Engineer: The target is a nitroreductase family deazaflavin-dependent oxidoreductase from an Actinomycetes bacterium.

Target sequence: MVDRRKNARFQKRFNRFFVWLFKMRKGRLSFRGAPSLVLHTVGRRSGEPRLTPLLYLEVGDGRLSVVASNGGDDRTPAWTHNLLARPEVEVDVAGEHRAYRAALATAAERADLWPRAVAMYKSFSDYQAKTDREIPMVVLTPR

Starting minibinder: METEEELVRKFIKLLDKNASDKEMLDVLVKFAKKMDSKEEKVGFLKIGIRLIAPGMSDESAIKRAKKILE

Co-folded model of the target and the binder:
Amino acid sequence: MVDRRKNARFQKRFNRFFVWLFKMRKGRLSFRGAPSLVLHTVGRRSGEPRLTPLLYLEVGDGRLSVVASNGGDDRTPAWTHNLLARPEVEVDVAGEHRAYRAALATAAERADLWPRAVAMYKSFSDYQAKTDREIPMVVLTPR
Amino acid sequence: METEEELVRKFIKLLDKNASDKEMLDVLVKFAKKMDSKEEKVGFLKIGIRLIAPGMSDESAIKRAKKILE
């Protein structure tokens, strides 16, 4: 019982920074002048809610796009695997909590979106240069 | 000295004025010091470092977090 209370408090404290950050920003995160959303996923092993702040682009028709970068690493981030395996997700964006369905950007979509992502955050270009794999982009469609 | 809420407010102000990575990271470190274990501090700092440097690999963020705590 004590360990469960202590563990819950530690996990709450771990998440409190990001929960307060989002709450105080009224769901309008901007990092380095670029807009951000908060992706809600569930940790596959822990079962705990996870908040992942991500830069995003507006794609049209209410759709958003995010970059599935893992720095220069050849491996896709865990959150991307979870997102694509369970594509019905919730997102905090532009002061609202919204429901989306995720899918990989098509080649045509990526060709359009990637230059915009680099213009928004130049380091994405640096990360792409460190790997032979094309860094994926994900499109989030309102549901 | 500073509460968790005060640290978050400070971080927000630093974000809004496009402060240096060092200034923002210093606030994250102060927040991490309120945690009990090195594993929790490293896990938190990893996420925080990726927040201020989006797209950084987990491995790089963990390495930086561990170095900061040493």

Analyst: All structures and binding changes here are computational predictions, not measurements.

Engineer: Does the binder stick better with phenylalanine 11 to alanine, leucine 15 to methionine, isoleucine 47 to threonine and alanine 53 to proline?

Analyst: No, predicted binding is far worse, so the starting design remains the incumbent. The candidate has no reliable placement. Binder Phe11 originally rests against target Phe17 and Leu21, and Ile47 against target Phe14 and Phe18, so shrinking both plausibly sacrifices hydrophobic contact.

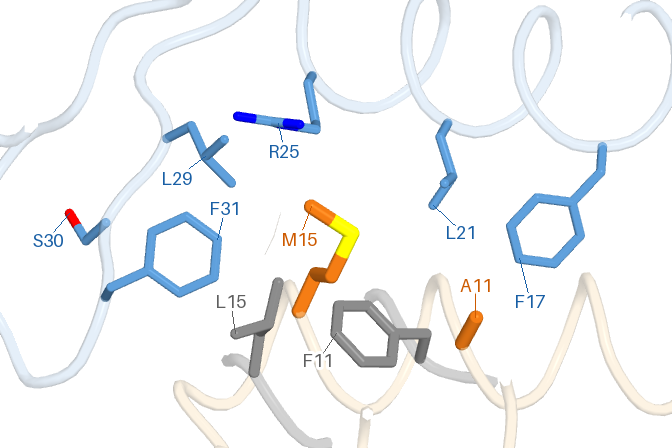
Leucine 15 to methionine and phenylalanine 11 to alanine, with old side chains gray, new ones orange and target residues, including Phe17, Leu21 and Phe31, blue. Each close-up shows one of several predicted models, with close polar atoms joined by dashes; the text goes by what most predictions agree on, which may be fewer bonds.

Engineer: Do glutamate 4 to arginine, aspartate 21 to leucine, leucine 28 to phenylalanine and glutamate 59 to valine help or hurt?

Analyst: They hurt predicted binding, and the pose is uncertain. The three replaced acids form salt bridges with target Arg16, Arg32 and Arg75 in the incumbent. Losing those pairings may be the cost.

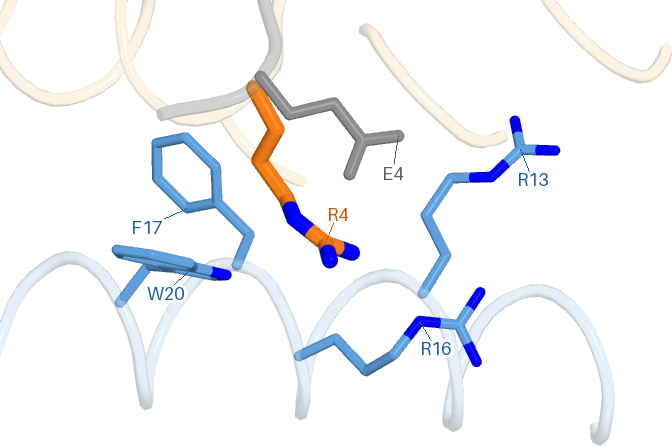
Glutamate 4 to arginine, near target Arg13, Arg16 and Trp20.

Engineer: Is binding poorer with isoleucine 12 to lysine, aspartate 21 to glutamate and proline 54 to valine?

Analyst: Yes, far poorer in the model, with no dependable arrangement to inspect. Lysine would bring positive charge where binder Ile12 meets target Leu21, Met24 and Arg25, a likely mismatch, though the other substitutions may contribute.

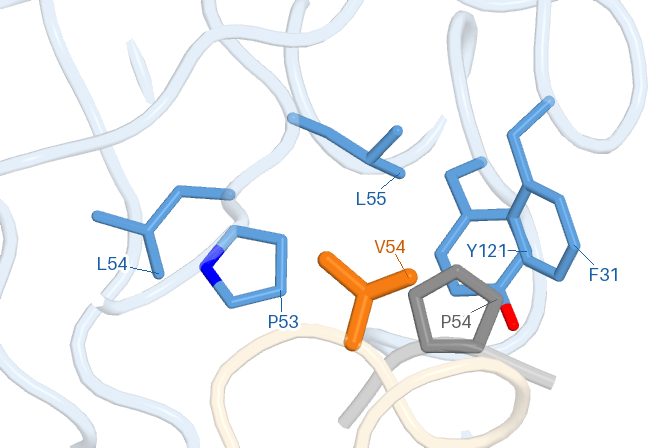
Proline 54 to valine, beside target Phe31, Leu55 and Tyr121.

Engineer: I need to at least match the incumbent. Do glutamate 5 to asparagine, asparagine 18 to arginine and leucine 28 to tyrosine clear that bar?

Analyst: No, predicted binding falls short, and the new contacts are unclear. Binder Asn18 hydrogen-bonds to target Arg32, so an arginine there might repel that partner.

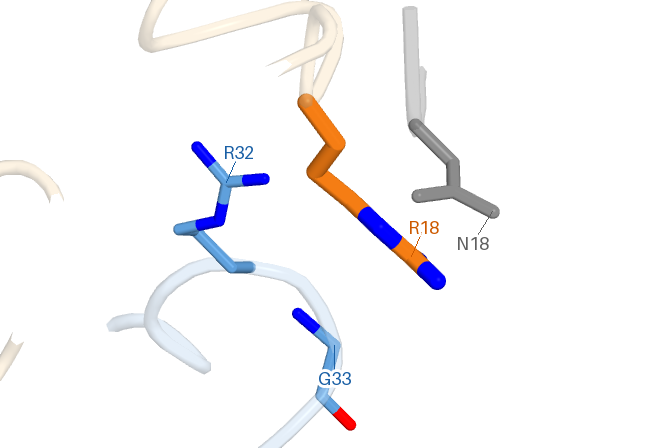
Asparagine 18 to arginine, near target Arg32 and Gly33.

Engineer: Are phenylalanine 11 to tyrosine, isoleucine 47 to phenylalanine and aspartate 58 to glutamate an upgrade?

Analyst: Yes, a predicted upgrade, and all three carry forward. Binder Tyr11 keeps its hold on target Phe17 and Leu21. Where Ile47 meets target Phe14 and Phe18, the larger Phe47 reaches target Phe18, Val38, Leu51 and Pro53. Glu58 trades a backbone hydrogen bond to target Asn70 for a salt bridge with target Arg50. Broader hydrophobic coverage and charge pairing could both contribute.

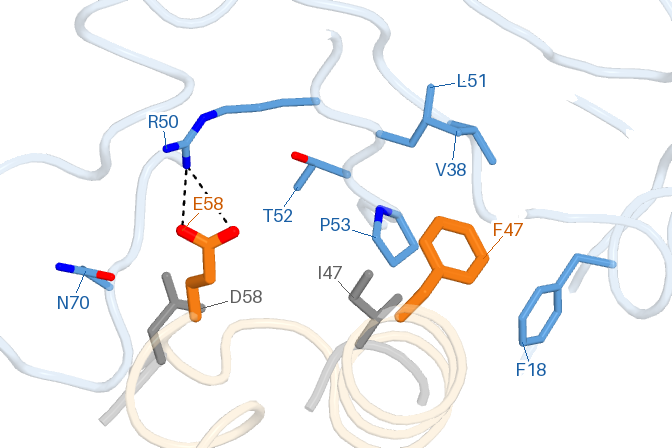
Isoleucine 47 to phenylalanine and aspartate 58 to glutamate, with target Phe18, Val38, Arg50 and Pro53.

Engineer: Do tyrosine 11 to phenylalanine, phenylalanine 47 to methionine, alanine 53 to aspartate and glutamate 58 to serine strengthen or weaken binding?

Analyst: They are predicted to weaken it greatly. Binder Met47 retains only target Phe18, and Ser58 loses the salt bridge. New hydrogen bonds from Asp53 to target Tyr121 and Tyr127 apparently cannot compensate.

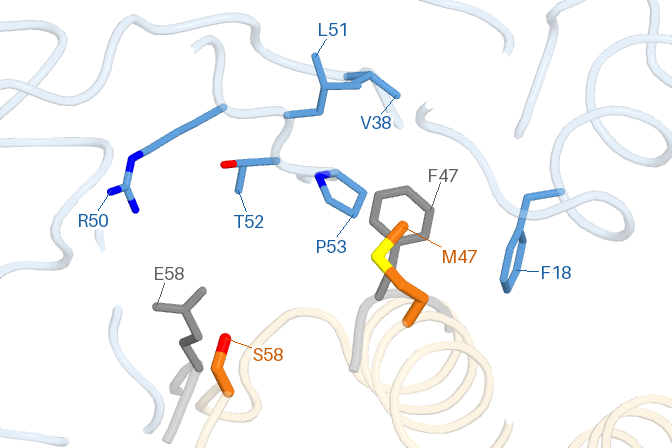
Phenylalanine 47 to methionine and glutamate 58 to serine, with target Phe18, Val38 and Arg50.

Engineer: Does binding improve with leucine 7 to methionine, valine 27 to isoleucine, glutamate 40 to glutamine and glutamate 59 to phenylalanine?

Analyst: No, it is computed to be much worse, without a trustworthy pose. Neutralizing binder Glu40 removes its salt bridge with target Arg13. The other positions only graze the target, so the contacts explain little else.

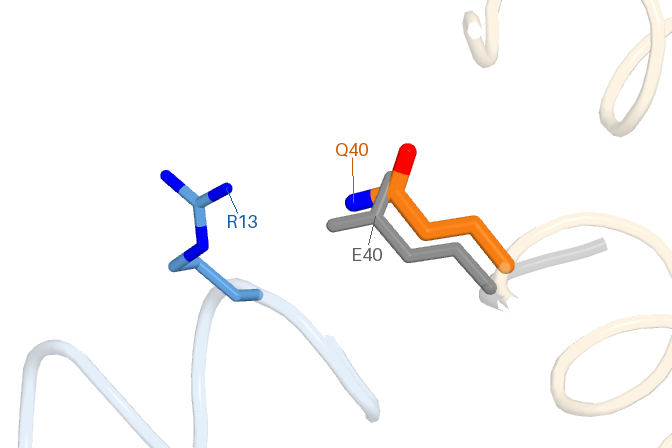
Glutamate 40 to glutamine near target Arg13, with the candidate laid onto the incumbent's pose.

Engineer: Do arginine 9 to lysine, serine 20 to proline, methionine 56 to leucine and serine 57 to glycine help or hurt?

Analyst: They help predicted binding, making this the incumbent. Binder Lys9 still meets target Met24, Pro20 and Leu56 remain peripheral, and Gly57 has less contact with target Asn70. The gains are nearby: binder Pro54 meets target Phe31, and Gly55 forms a hydrogen bond with target Asn70, backbone to backbone. Perhaps the loop settles more comfortably.

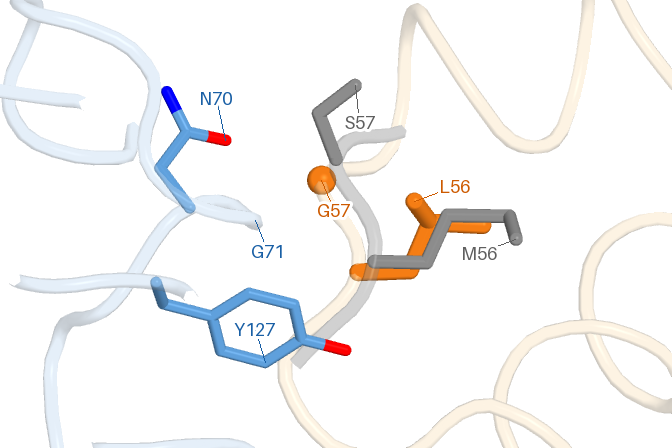
Serine 57 to glycine and methionine 56 to leucine, near target Asn70, Gly71 and Tyr127.

Engineer: Is binding poorer with asparagine 18 to glutamate, methionine 35 to alanine, leucine 51 to phenylalanine and isoleucine 52 to valine?

Analyst: Yes, it is expected to be far poorer, and the candidate cannot be placed confidently. Binder Leu51 sits against target Phe18 and Pro53, and Ile52 against target Phe31. Resizing both may spoil the fit.

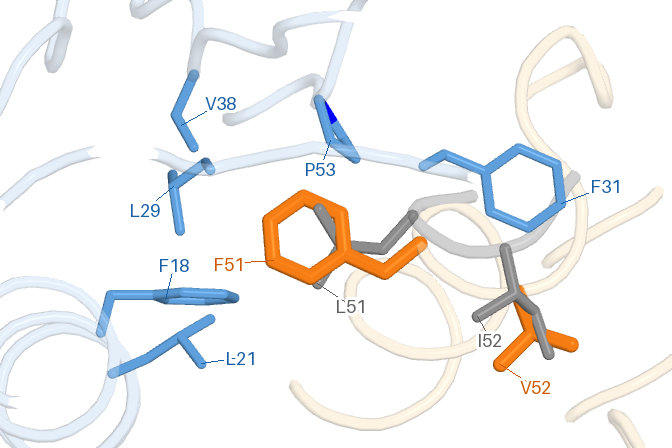
Leucine 51 to phenylalanine and isoleucine 52 to valine, among target Phe18, Phe31 and Pro53.

Engineer: Does a candidate with phenylalanine 31 to tyrosine and glycine 57 to aspartate at least match the incumbent?

Analyst: Yes, it surpasses it in predicted binding, and both substitutions stay. Binder Tyr31 keeps the ring contact with target Phe17 while adding hydrogen bonds to that residue's backbone and to target Asn15. Asp57, replacing a glycine that only brushes target Asn70, hydrogen-bonds to it through its own backbone, rests on target Pro77 and bonds to the backbone of target Ala78. Both polar groups seem well matched, but their contributions cannot be separated.

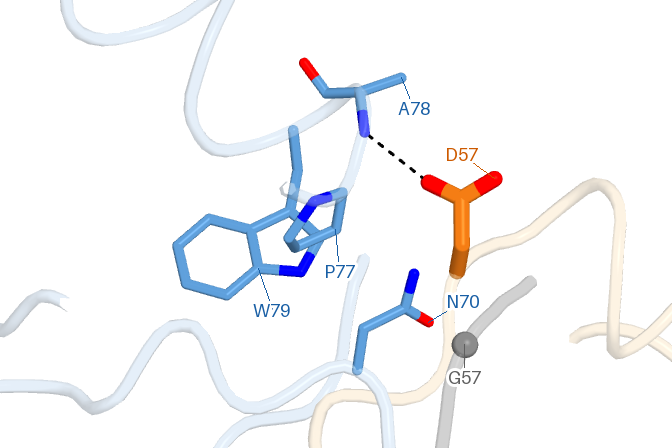
Glycine 57 to aspartate, beside target Asn70, Pro77 and Ala78.

Engineer: Are glutamate 5 to lysine and arginine 50 to glutamine an upgrade?

Analyst: More of a predicted sidegrade, so the incumbent stays. Binder Lys5 keeps target Trp20 and adds Met24. Gln50 still touches target Pro53 but loses the hydrogen bond to target Leu51's backbone. These effects may be small or may cancel.

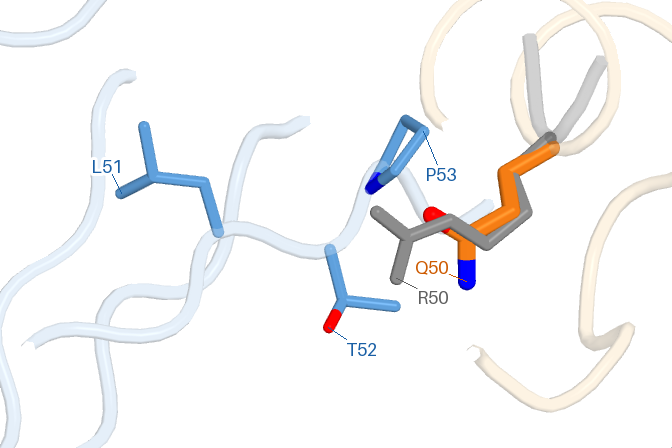
Arginine 50 to glutamine, near target Leu51, Thr52 and Pro53.

Engineer: Do glutamate 4 to proline and leucine 51 to phenylalanine strengthen or weaken binding?

Analyst: They are predicted to weaken it sharply. Binder Pro4 loses the salt bridge with target Arg16. Phe51 adds target Phe22 and Leu29 to leucine's contacts, but binder Phe47 loses that same Phe22, suggesting the rings compete for space.

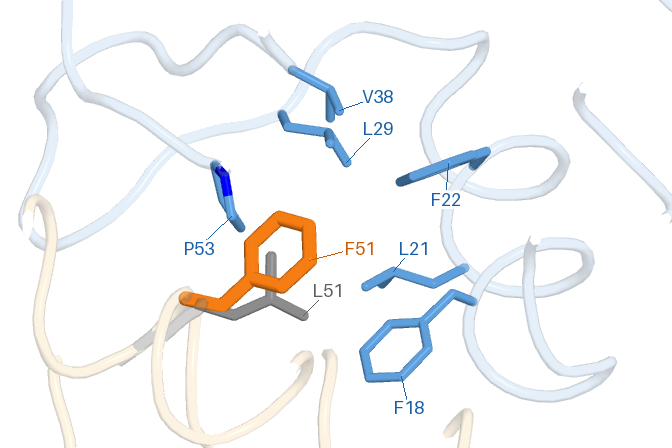
Leucine 51 to phenylalanine, among target Phe18, Phe22 and Leu29.

Engineer: Does the binder stick better with glutamate 5 to lysine, isoleucine 12 to valine and leucine 51 to phenylalanine?

Analyst: No, modelled binding is far worse. Binder Lys5 again adds target Met24, but the shorter Val12 loses target Leu21 and Arg25. Phe51 again gains target Phe22 as binder Phe47 loses it. That repetition casts suspicion on Phe51 without isolating it.

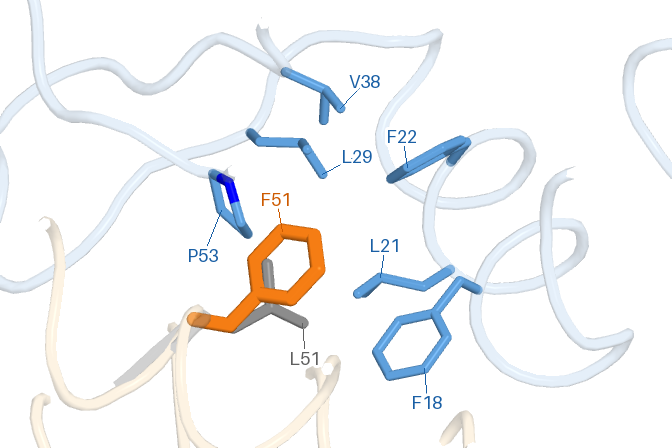
Leucine 51 to phenylalanine, with target Leu21, Phe22 and Pro53.

Engineer: Do leucine 15 to phenylalanine, alanine 19 to asparagine, phenylalanine 44 to isoleucine and proline 54 to methionine help or hurt?

Analyst: They hurt badly in the prediction, leaving no credible pose. Binder Phe44 covers target Asn15, Phe17 and Phe18, while binder Leu15 and Pro54 both meet target Phe31. Reshaping all three probably disturbs that packing.

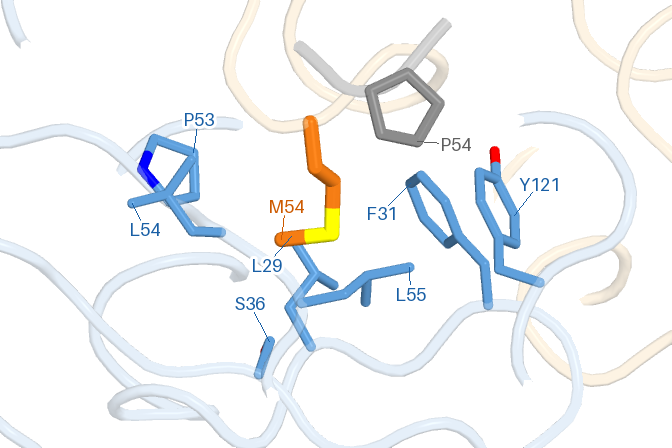
Proline 54 to methionine, near target Phe31, Leu55 and Tyr121.

Engineer: Is binding poorer with leucine 7 to histidine, tyrosine 11 to methionine, tyrosine 31 to arginine and isoleucine 52 to alanine?

Analyst: Yes, far poorer as computed, and the binder shifts. Its Met11 loses target Phe17 and Leu21, while its Arg31 touches target Phe17 without tyrosine's hydrogen bonds. Despite new contacts elsewhere, the first helix loses some packing against target Trp20 and Met24. The tyrosines may help fix the orientation.

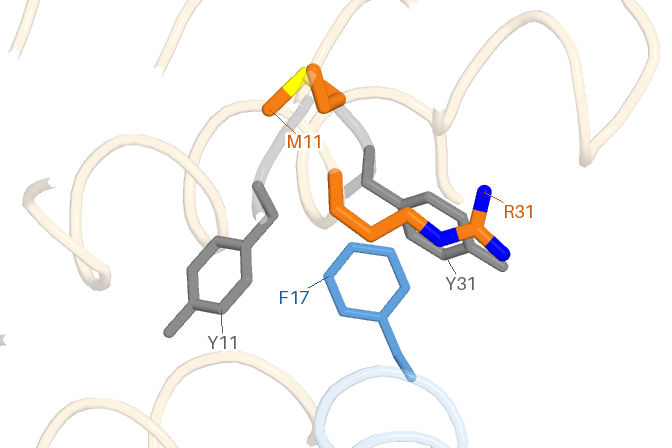
Tyrosine 31 to arginine and tyrosine 11 to methionine around target Phe17, with the incumbent laid onto the new pose.

Engineer: Does a candidate with leucine 15 to lysine, tyrosine 31 to phenylalanine, methionine 35 to leucine and serine 60 to aspartate at least equal the incumbent?

Analyst: No, predicted binding falls far short. Binder Phe31 lacks tyrosine's hydrogen bonds. Lys15 bonds to target Ser30's backbone instead of covering target Phe31, which also loses binder Met24 and Ile52. Asp60 gains a hydrogen bond to target Asn70 and a salt bridge with target Arg75, apparently too little to compensate.

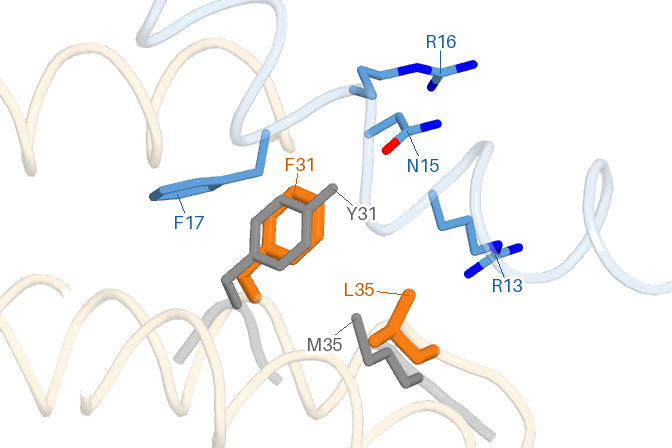
Tyrosine 31 to phenylalanine and methionine 35 to leucine, near target Asn15 and Phe17.

Engineer: Are proline 20 to tyrosine and isoleucine 52 to lysine an upgrade?

Analyst: No, a large predicted downgrade. Binder Lys52 still meets target Phe31 but brings charge to a hydrophobic spot. Tyr20 loses proline's faint contact with target Arg32, and binder Asn18 and Ala19 lose their backbone hydrogen bonds to it, perhaps because the loop changes shape.

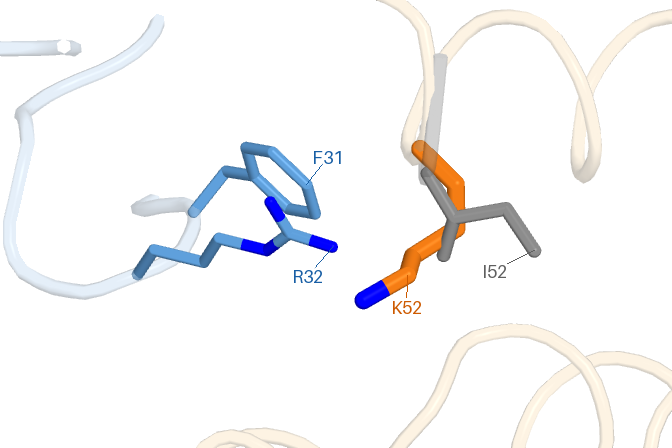
Isoleucine 52 to lysine, beside target Phe31 and Arg32.

Engineer: Do asparagine 18 to tryptophan, phenylalanine 44 to tryptophan and glutamate 58 to aspartate strengthen or weaken binding?

Analyst: They are predicted to weaken it greatly, with the placement unresolved. The tryptophans may crowd target Arg32 and the patch around target Phe17, and the shorter binder Asp58 may not reach target Arg50.

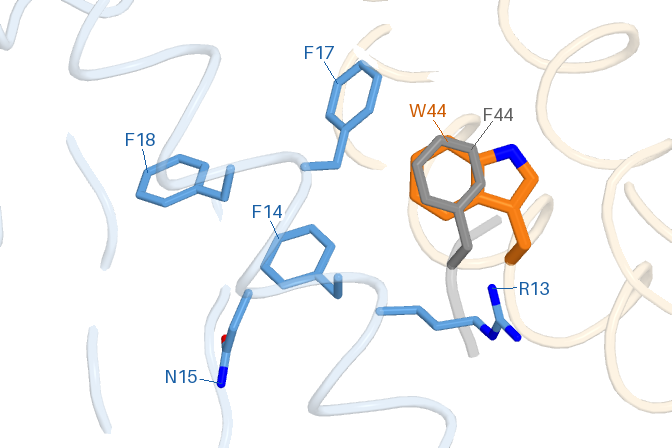
Phenylalanine 44 to tryptophan, among target Asn15, Phe17 and Phe18.

Engineer: Which design comes out best?

Analyst: The incumbent, carrying Lys9, Tyr11, Pro20, Tyr31, Phe47, Leu56, Asp57 and Glu58. It is predicted to bind far better than the start, with a confidently modelled interface.

Final sequence: METEEELVKKYIKLLDKNAPDKEMLDVLVKYAKKMDSKEEKVGFLKFGIRLIAPGLDEESAIKRAKKILE

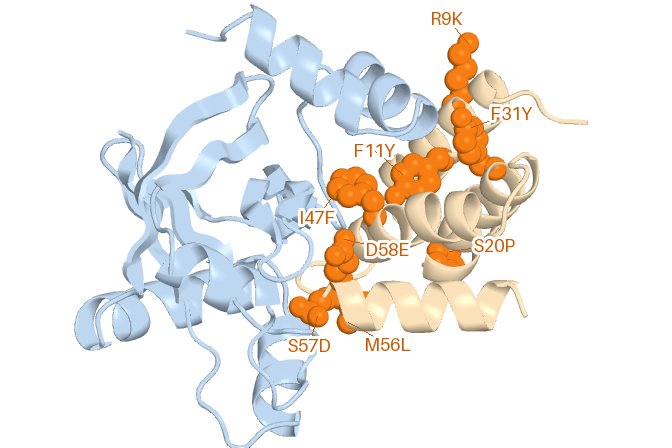
The whole final complex, with the target pale blue, the binder pale orange and side chains that differ from the start as orange spheres.

Engineer: What does this target want from a binder?

Analyst: The predictions favor a fitted hydrophobic face, though grouped substitutions make each position's role an inference. Binder aromatics at 11, 31, 44 and 47 cover the region around target Phe17 and Phe18, with Tyr31 adding hydrogen bonds. Aliphatic Val8 and Ile12 suit target Leu21 and Met24, while binder Leu15, Met24, Ile52 and Pro54 surround target Phe31.

Around that face, they favor binder acids: Glu4, Asp16, Asp21 and Glu58 pair with target Arg16, Arg25, Arg32 and Arg50 respectively, and binder Asp57 hydrogen-bonds to target Asn70 and Ala78. They argue against removing salt bridges, putting lysine at binder positions 12, 15 or 52, shrinking the aromatics, or enlarging binder Phe44 and Leu51.